# Antibody Fv variants against a cyclophilin-like fold protein

The target is a cyclophilin-like fold protein from Actinomycetes.

Target sequence: MVDVTLEEDNPTTRDLLTRLPTTLRLEEFAGREKIGYPSPGLIVEGSPGSDPEDGDLIYFTPWGNIGFYYDASGIDYSEKTIHLGSYDATPDQLAAFDDTDVTIEVVP

Starting Fv, numbered sequentially along each chain: VH: EVTLKESGPALVKPTQTLTLTCTFSGFSSLLSGYLDGWIRQPPGKALEWLANIGFDDDKYYNPSLKNRLTISKDTSKNQVVLTMTNMDPVDTATYYCARFVKSGKSVWGQGTMVTVSS VL: DIQMTQSPSSLSASVGDRVTITCLASEDILKMLAWYQQKPGKAPKLLIYAANQLESGVPSRFSGSGSGTDYTLTISSLQPEDFATYYCQQNFDLLFTFGGGTKVEIK

In silico complex, binder last:
């Protein structure tokens, strides 16, 4: 179990919230993030870009993926990287989610 | 499981506009997680990337050719279309469409040979 | 855009030899690099993605390594069916680029 905080109030986070609880299959990407693909893609119009940091939850519009960054070094600002929030997990905790279905839900 | 097939003219005259269509079978182009593109290869030469179209419908072009290229998709027909203006004999090549996923995996069409001559 | 310099442009080797092909990126591409094999008249076939991940069905004699700007494809024991041209390709940004190719000829 990993705690996620949606820190932004933008069209993308509002869309994500309307879908909870939701299930994503997570996979490893490039030694820097875990990714999953919400279906359908999230609303992106009107949401600002960001420069991702370790511990960020993002939506990358060209692929339509949610990402859990754990190594954002060398990744620069992009208008296509929408910041959603942050999460509290170690790389070992995230590794337990590889090739699994995870459910994102609002907790009391 | 997804199959890609390029279609278009085999012969184009100099200055004409080339239109190529990539048709996808066995998969909907509306799904997230992929990006579709075009690559060409002149006979005996290296692969050259031309254009990509993202899930978000944003378009990316080879900077040296961007004024000549237009990429679009028609989701109702499961097609991705490339238009290249002002064709020249140096543009003679095999043209491939391909589908990419973020991991770097890809699926390619068989390619279509386009000859540009008068 | 990101330039990919591939070397050597061609090589000849014997069956059983270890073959090494290098690819140099003009900037850090963060391991977002693929290797392709292409035989005459065929579309490129993916061998390796994410610098070191072997595609399903690809023989284990193929391996990839590297980080930053420097990447390497290795064939540990060259086989007759490995006669082909090999390309690296970066997917760090959405403006993909390919290396110039390495033609491998088997003696």
């Amino acid at each position: 179990m990993v705690d996620v905080t949606l820190e932004e109030d933008n069209p993308t986070t509002r869309d994500l919230l309307t879908r909870l609880p939701t299930t994503l299959r997570l996979e490893e990407f490039a030694g820097r993030e875990k990714i999953g693909y919400p279906s359908p893609g999230l609303i992106v119009e009107g949401s600002p870009g960001s420069d991702p940091e370790d511990g960020d939850l993002i939506y990358f519009t060209p692929w339509g993926n949610i990402g859990f960054y754990y190594d954002a070094s060398g990744i620069d600002y992009s208008e296509k990287t929408i910041h959603l929030g942050s999460y509290d997990a170690t790389p070992d905790q995230l590794a337990a989610f590889d090739d699994t279905d995870v459910t994102i839900e609002v907790v009391p | 499981e997804v199959t890609l097939k390029e279609s278009g003219p085999a012969l184009v005259k100099p200055t004409q506009t080339l239109t190529l269509t990539c048709t996808f079978s066995g998969f909907s182009s509306l799904l997230s997680g992929y990006l579709d593109g075009w690559i060409r290869q002149p006979p005996g030469k290296a692969l050259e990337w031309l254009a990509n179209i993202g899930f978000d419908d944003d378009k990316y072009y080879n900077p040296s050719l961007k004024n000549r290229l237009t990429i679009s998709k028609d989701t109702s027909k499961n097609q991705v279309v490339l238009t290249m203006t002002n064709m020249d004999p140096v543009d003679t090549a095999t043209y491939y469409c391909a589908r990419f996923v973020k991991s770097g995996k890809s699926v390619w069409g068989q390619g279509t040979m386009v000859t540009v001559s008068s | 855009d990101i330039q990919m310099t591939q070397s050597p442009s061609s090589l000849s080797a014997s069956v059983g030899d270890r073959v090494t092909i290098t690819c140099l990126a003009s900037e850090d591409i963060l391991k977002m690099l693929a290797w392709y094999q292409q035989k005459p008249g065929k579309a490129p076939k993916l061998l390796i993605y994410a610098a070191n991940q072997l595609e399903s069905g690809v023989p284990s004699r193929f391996s990839g390594s590297g980080s930053g700007t420097d990447y390497t494809l290795t064939i540990s024991s060259l086989q007759p069916e490995d006669f082909a041209t090999y390309y690296c390709q970066q997917n760090f940004d959405l403006l993909f680029t390919f290396g110039g190719g390495t033609k491998v000829e088997i003696k």

All structures and binding outcomes here are computed predictions, with no measurements behind them.

## VL Asn91Val

Q: VL Asn91 in CDR-L3 has no steady contact with the target. Does a valine here make a difference?

A: The candidate is predicted to bind better and becomes the parent. Valine makes no steady contact either, and hydrogen bonds from VH Ser32 and Gly33 to the target backbone disappear, so the contacts do not explain the gain.

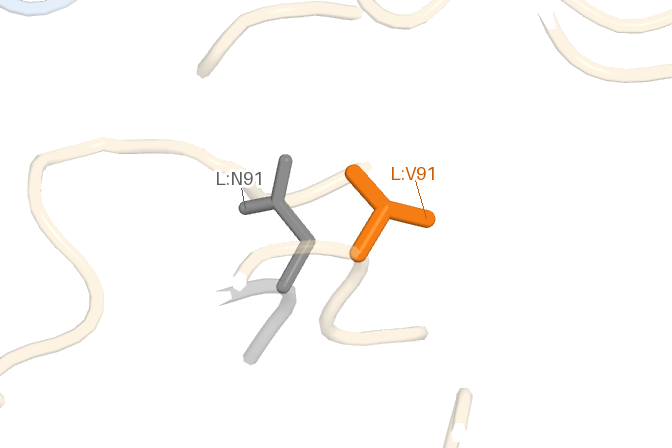
VL Asn91Val, with the old side chain gray and the new one orange; target residues, blue in close-ups, are too distant to appear. Here and below, any dashes link polar atoms that lie close in one sampled model; the discussion ignores those that don't recur across predictions.

## VH Phe100Ile

Q: VH Phe100 in CDR-H3 only grazes target Trp63. What happens with isoleucine?

A: The replacement is predicted to be neutral, and the parent stays. Isoleucine grazes the same tryptophan, while VL Lys31 gains contact with target Ile75. The aromatic ring seems dispensable here.

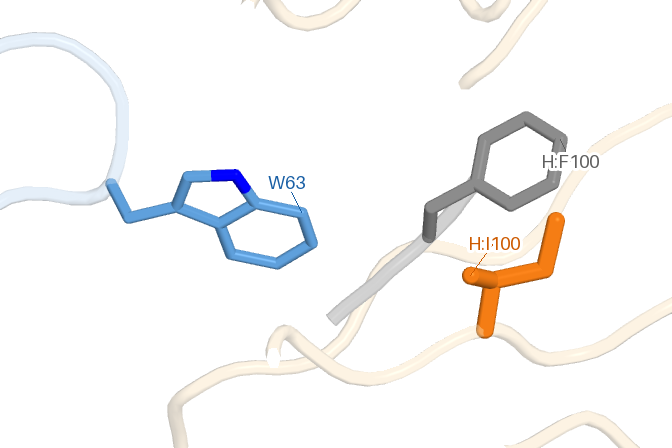
VH Phe100Ile beside target Trp63.

## VL Phe96Ser

Q: VL Phe96 in CDR-L3 rests against target Trp63. How does serine compare?

A: This candidate is expected to be a weaker binder and is dropped. Serine has no lasting contact with the target, probably because it is too small and polar to cover the tryptophan as the ring does.

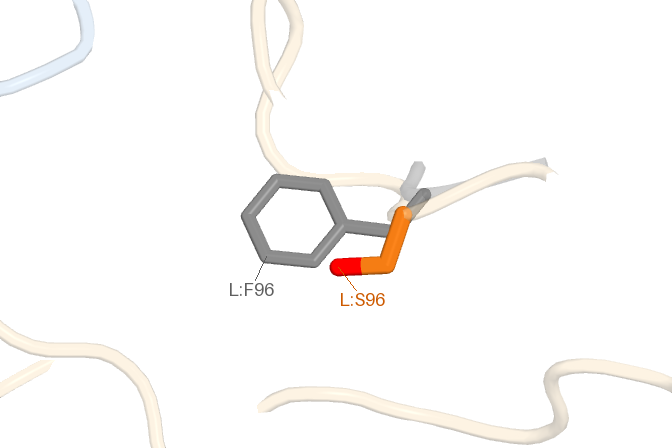
VL Phe96Ser, with the old binder laid onto the new pose and no target residue near enough to draw.

## VH Lys102Thr

Q: VH Lys102 in CDR-H3 lies against target Phe29, Ile35, Phe60, Trp63 and Asn65, with a salt bridge to Glu33 and a hydrogen bond to Asn65. What does threonine do?

A: It is predicted to bind worse, so lysine stays. Threonine hydrogen-bonds to target Tyr37 and touches Tyr37 and Trp63, but loses the other contacts. Lysine likely suits this site because its long hydrocarbon stem passes the aromatic rings and delivers a positive charge to Glu33.

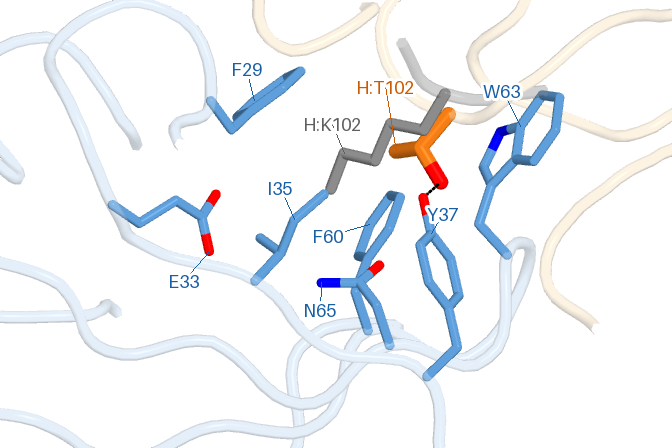
VH Lys102Thr among target Phe29, Glu33, Ile35, Tyr37, Phe60, Trp63 and Asn65.

## VH Ser29Lys/Ser32Pro

Q: In CDR-H1, VH Ser29 has no steady target contact and VH Ser32 brushes target Tyr37. How do lysine and proline fare together?

A: The pair is predicted to be beneficial, and both are carried forward. Lys29 finds no steady partner, Pro32 still brushes Tyr37, and VH Asp56 gains a hydrogen bond to target Ser39. Proline may stiffen the loop, and lysine may complement an acidic target, but neither effect is isolated.

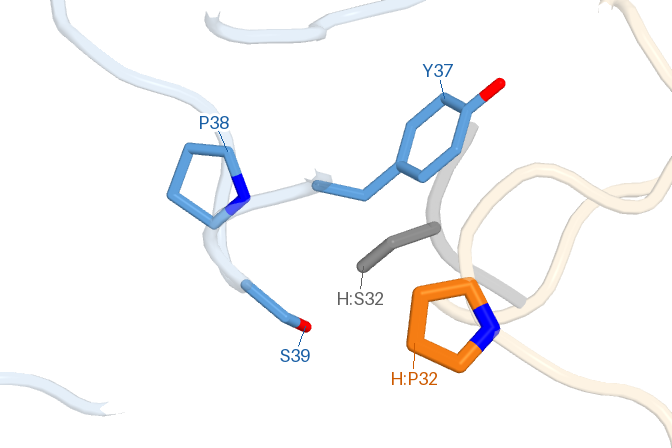
VH Ser32Pro near target Tyr37, Pro38 and Ser39.

## VH Asp56Pro/VL Leu30Asp

Q: VH Asp56 in CDR-H2 hydrogen-bonds to target Ser39, and VL Leu30 in CDR-L1 leans on target Ser78. What follows from proline and aspartate, respectively?

A: The candidate is predicted to bind worse and is set aside. Pro56 loses the hydrogen bond, while Asp30 makes a backbone hydrogen bond to target Arg32 and touches Ile75. VH Pro32 settles against target Tyr37. VL Lys31 leaves target Arg32, and the similarly positive VH Lys102 now lies close to that arginine. The lost bond, the loss of a hydrophobic leucine or charge repulsion could each contribute.

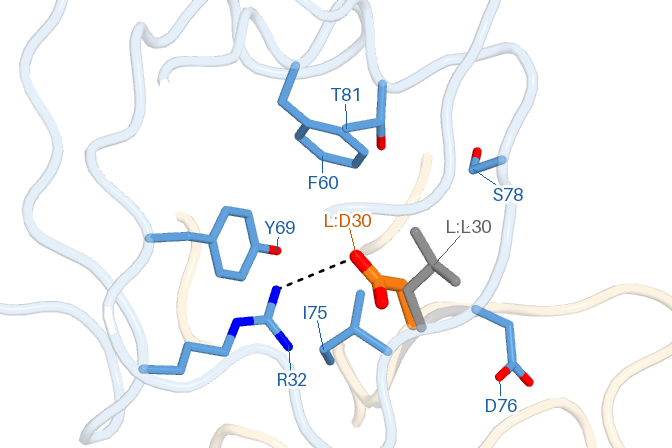
VL Leu30Asp with nearby target residues, including Arg32, Phe60, Ile75, Asp76 and Ser78.

## VH Tyr34Glu

Q: VH Tyr34 in CDR-H1 makes no consistent target contact. What is the effect of glutamate?

A: The result is expected to be a stronger binder and becomes the parent. Glutamate also lacks a steady partner, so the contacts leave this gain unexplained.

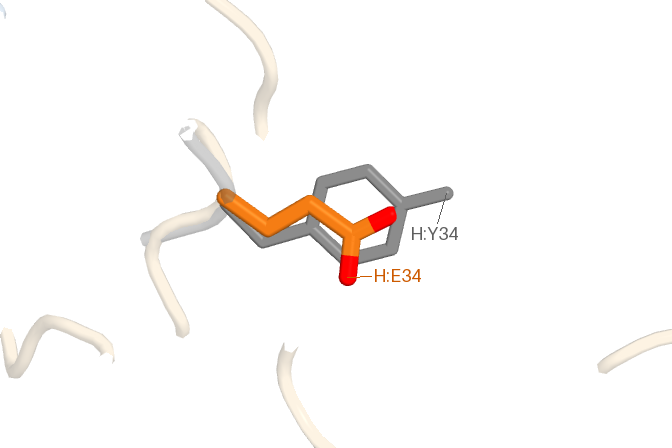
VH Tyr34Glu, with no target residue close enough to show.

## VH Val101Phe/VL Ala50Lys

Q: VH Val101 in CDR-H3 lightly touches target Trp63, as VL Ala50 in CDR-L2 does target Ala30. What happens when they become phenylalanine and lysine?

A: The pair is predicted to be strongly deleterious, and neither is kept. The pose shifts, with Phe101 just reaching target Trp63 and Lys50 just reaching Glu27. VH Pro32, Gly33 and Phe55 gain contacts, but VH Asp56 loses its bond to target Ser39, and VH Lys102 loses both the Glu33 salt bridge and its contact with Phe60. Added bulk at either position may displace the Fv.

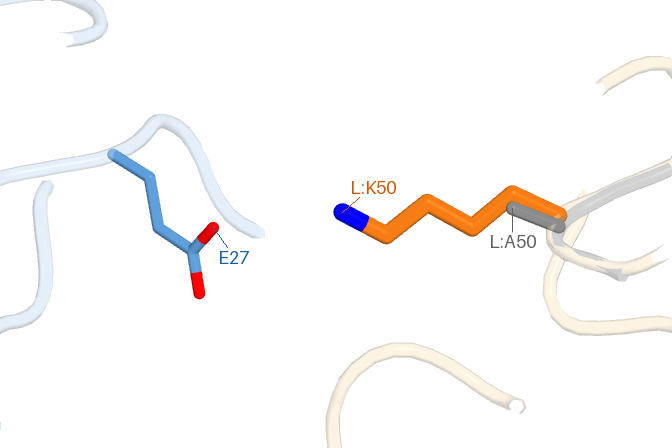
VL Ala50Lys near target Glu27, with the old binder laid onto the new pose.

## VH Gly33Ile/VL Gln53Tyr

Q: VH Gly33 in CDR-H1 skims target Tyr37 and Trp63, and VL Gln53 in CDR-L2 sits against target Ala30. How do isoleucine and tyrosine compare?

A: This candidate is predicted to bind far worse, and the parent stands. Ile33 contacts target Glu27 and Tyr37, while Tyr53 stays against Ala30 and hydrogen-bonds to the backbone of Ala30 and Gly31. However, VL Lys31 loses target Gly74 and Ile75. That loss may matter, or CDR-H1 may need glycine's small size and flexibility; the two replacements cannot be separated.

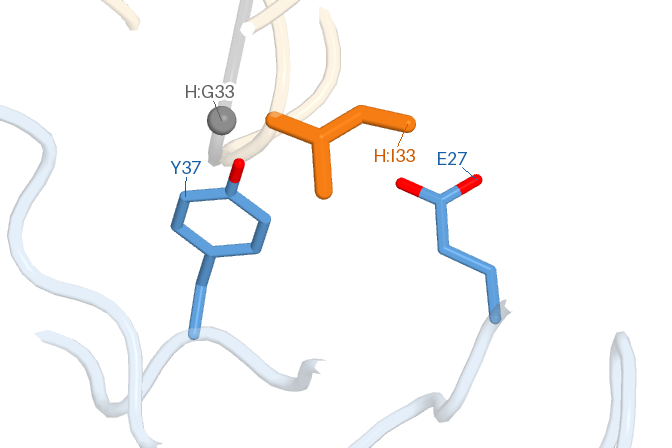
VH Gly33Ile with target Glu27 and Tyr37.

## VL Met32Leu

Q: VL Met32 in CDR-L1 contacts target Phe60 and Trp63. What does leucine change?

A: The replacement is predicted to be beneficial and joins the parent. Leucine lies against target Phe29 and Phe60, and neighboring VL Leu30 trades target Ile75 for Phe60. A branched, less flexible side chain plausibly fits this aromatic patch more snugly.

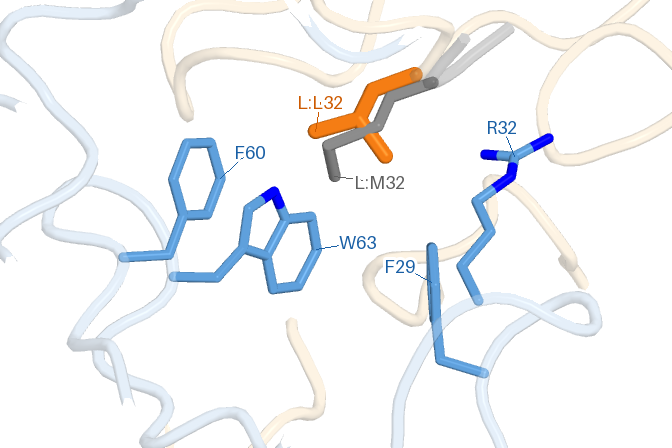
VL Met32Leu among target Phe29, Arg32, Phe60 and Trp63.

## VH Leu35Phe

Q: VH Leu35 in CDR-H1 presses against target Trp63. How does phenylalanine fare?

A: Predicted binding is about the same, so leucine remains. Phenylalanine meets the same tryptophan, suggesting that either hydrophobic side chain serves.

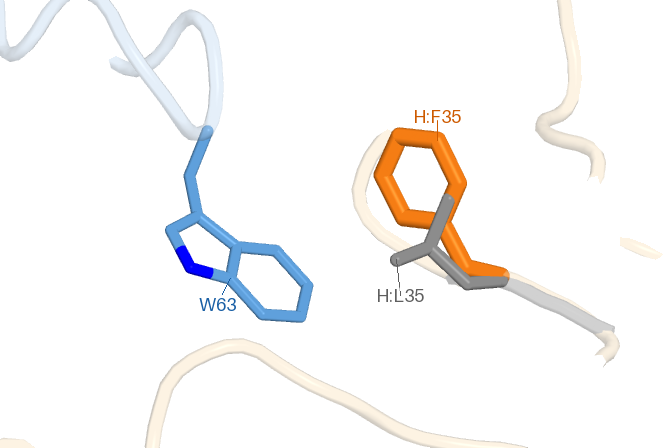
VH Leu35Phe beside target Trp63.

## VL Lys31Gly

Q: VL Lys31 in CDR-L1 lies along target Arg32, Gly74 and Ile75, with its charge near that of the arginine. What happens with glycine?

A: The candidate is expected to be a weaker binder and is not kept. Glycine holds no steady contact, and VL Leu30, Ala50 and Gln53 lose their contacts with target Ser78, Arg32 and Ala30, respectively. Lysine's packing apparently outweighs any repulsion, though glycine may also loosen the loop.

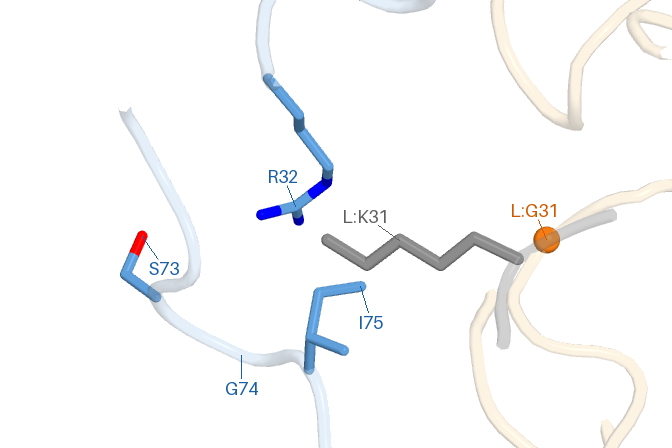
VL Lys31Gly with target Arg32, Ser73, Gly74 and Ile75.

## VL Gln53Leu

Q: VL Gln53 rests on target Ala30. Does leucine alter the prediction?

A: It is predicted to be neutral, and glutamine stays. Leucine keeps the Ala30 contact, so the amide seems unnecessary there.

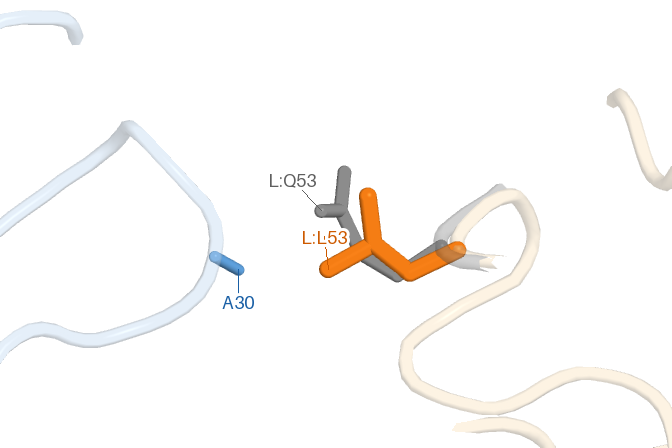
VL Gln53Leu next to target Ala30.

## VL Asp28His

Q: VL Asp28 in CDR-L1 sits near another negative charge, target Asp76. What does histidine do?

A: Binding is predicted to change little, and the parent is retained. Histidine touches and hydrogen-bonds to Asp76, which VL Leu30 now contacts too. These additions bring no evident gain, perhaps because water competes for such polar partners.

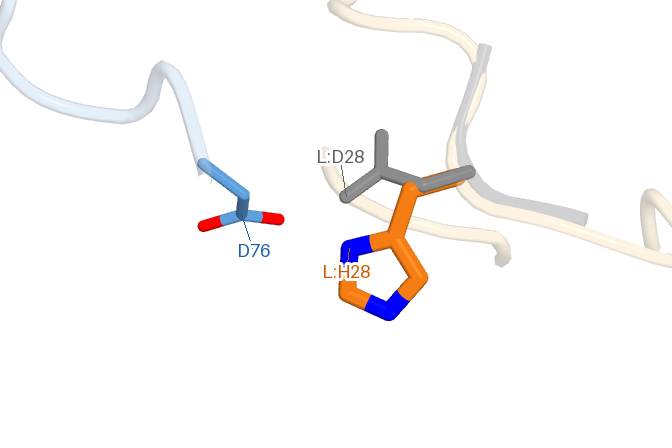
VL Asp28His beside target Asp76.

## VL Leu32Asp

Q: VL Leu32 lies against target Phe29 and Phe60. How does aspartate compare?

A: The replacement is predicted to be deleterious, so leucine stays. Aspartate only grazes target Phe29, Arg32 and Phe60. VL Leu30 loses Phe60, and VH Lys102 loses its salt bridge to Glu33 and its hydrogen bond to Asn65. A short, charged group probably cannot cover the aromatic surface as methionine and leucine do.

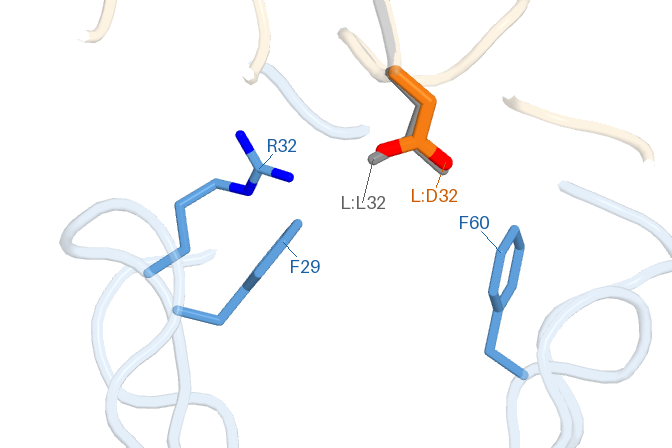
VL Leu32Asp with target Phe29, Arg32 and Phe60.

## The resulting design

The best design carries VH Ser29Lys/Ser32Pro/Tyr34Glu and VL Met32Leu/Asn91Val. It is predicted to bind far better than the start, and its interface is modelled with confidence.

Final sequences: VH: EVTLKESGPALVKPTQTLTLTCTFSGFSKLLPGELDGWIRQPPGKALEWLANIGFDDDKYYNPSLKNRLTISKDTSKNQVVLTMTNMDPVDTATYYCARFVKSGKSVWGQGTMVTVSS VL: DIQMTQSPSSLSASVGDRVTITCLASEDILKLLAWYQQKPGKAPKLLIYAANQLESGVPSRFSGSGSGTDYTLTISSLQPEDFATYYCQQVFDLLFTFGGGTKVEIK

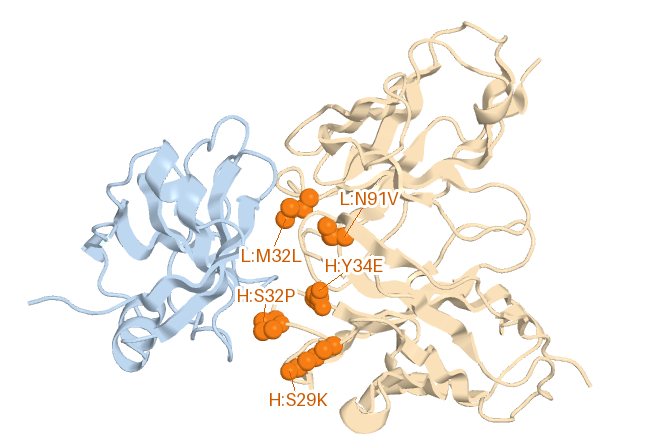
The final complex, with the target pale blue, the binder pale orange and side chains that differ from the start as orange spheres.

## What this target wants from a binder

The predictions favor hydrophobic cover for target Phe29, Phe60 and Trp63. Leucine is the preferred residue of those tried at VL 32, and phenylalanine is favored over serine at VL 96. VH 35 accepts leucine or phenylalanine. VL Leu30, Phe92 and Leu94 also line this patch, and in the final model VL Val91 makes a backbone hydrogen bond to Trp63.

They also favor two long, positive side chains: VH Lys102, reaching past the aromatic rings to target Glu33 and Asn65, and VL Lys31, lying along target Arg32, Gly74 and Ile75. VH Glu34 and the VH Lys29/Pro32 pair are favored despite little direct contact.

The models argue against shortening either interface lysine or placing aspartate at VL 32. On evidence from paired replacements only, they also suggest keeping VH Asp56 and VL Leu30, and avoiding extra bulk at VH 33, VH 101, VL 50 and VL 53. New contacts alone do not ensure better predicted binding, especially when existing ones are lost.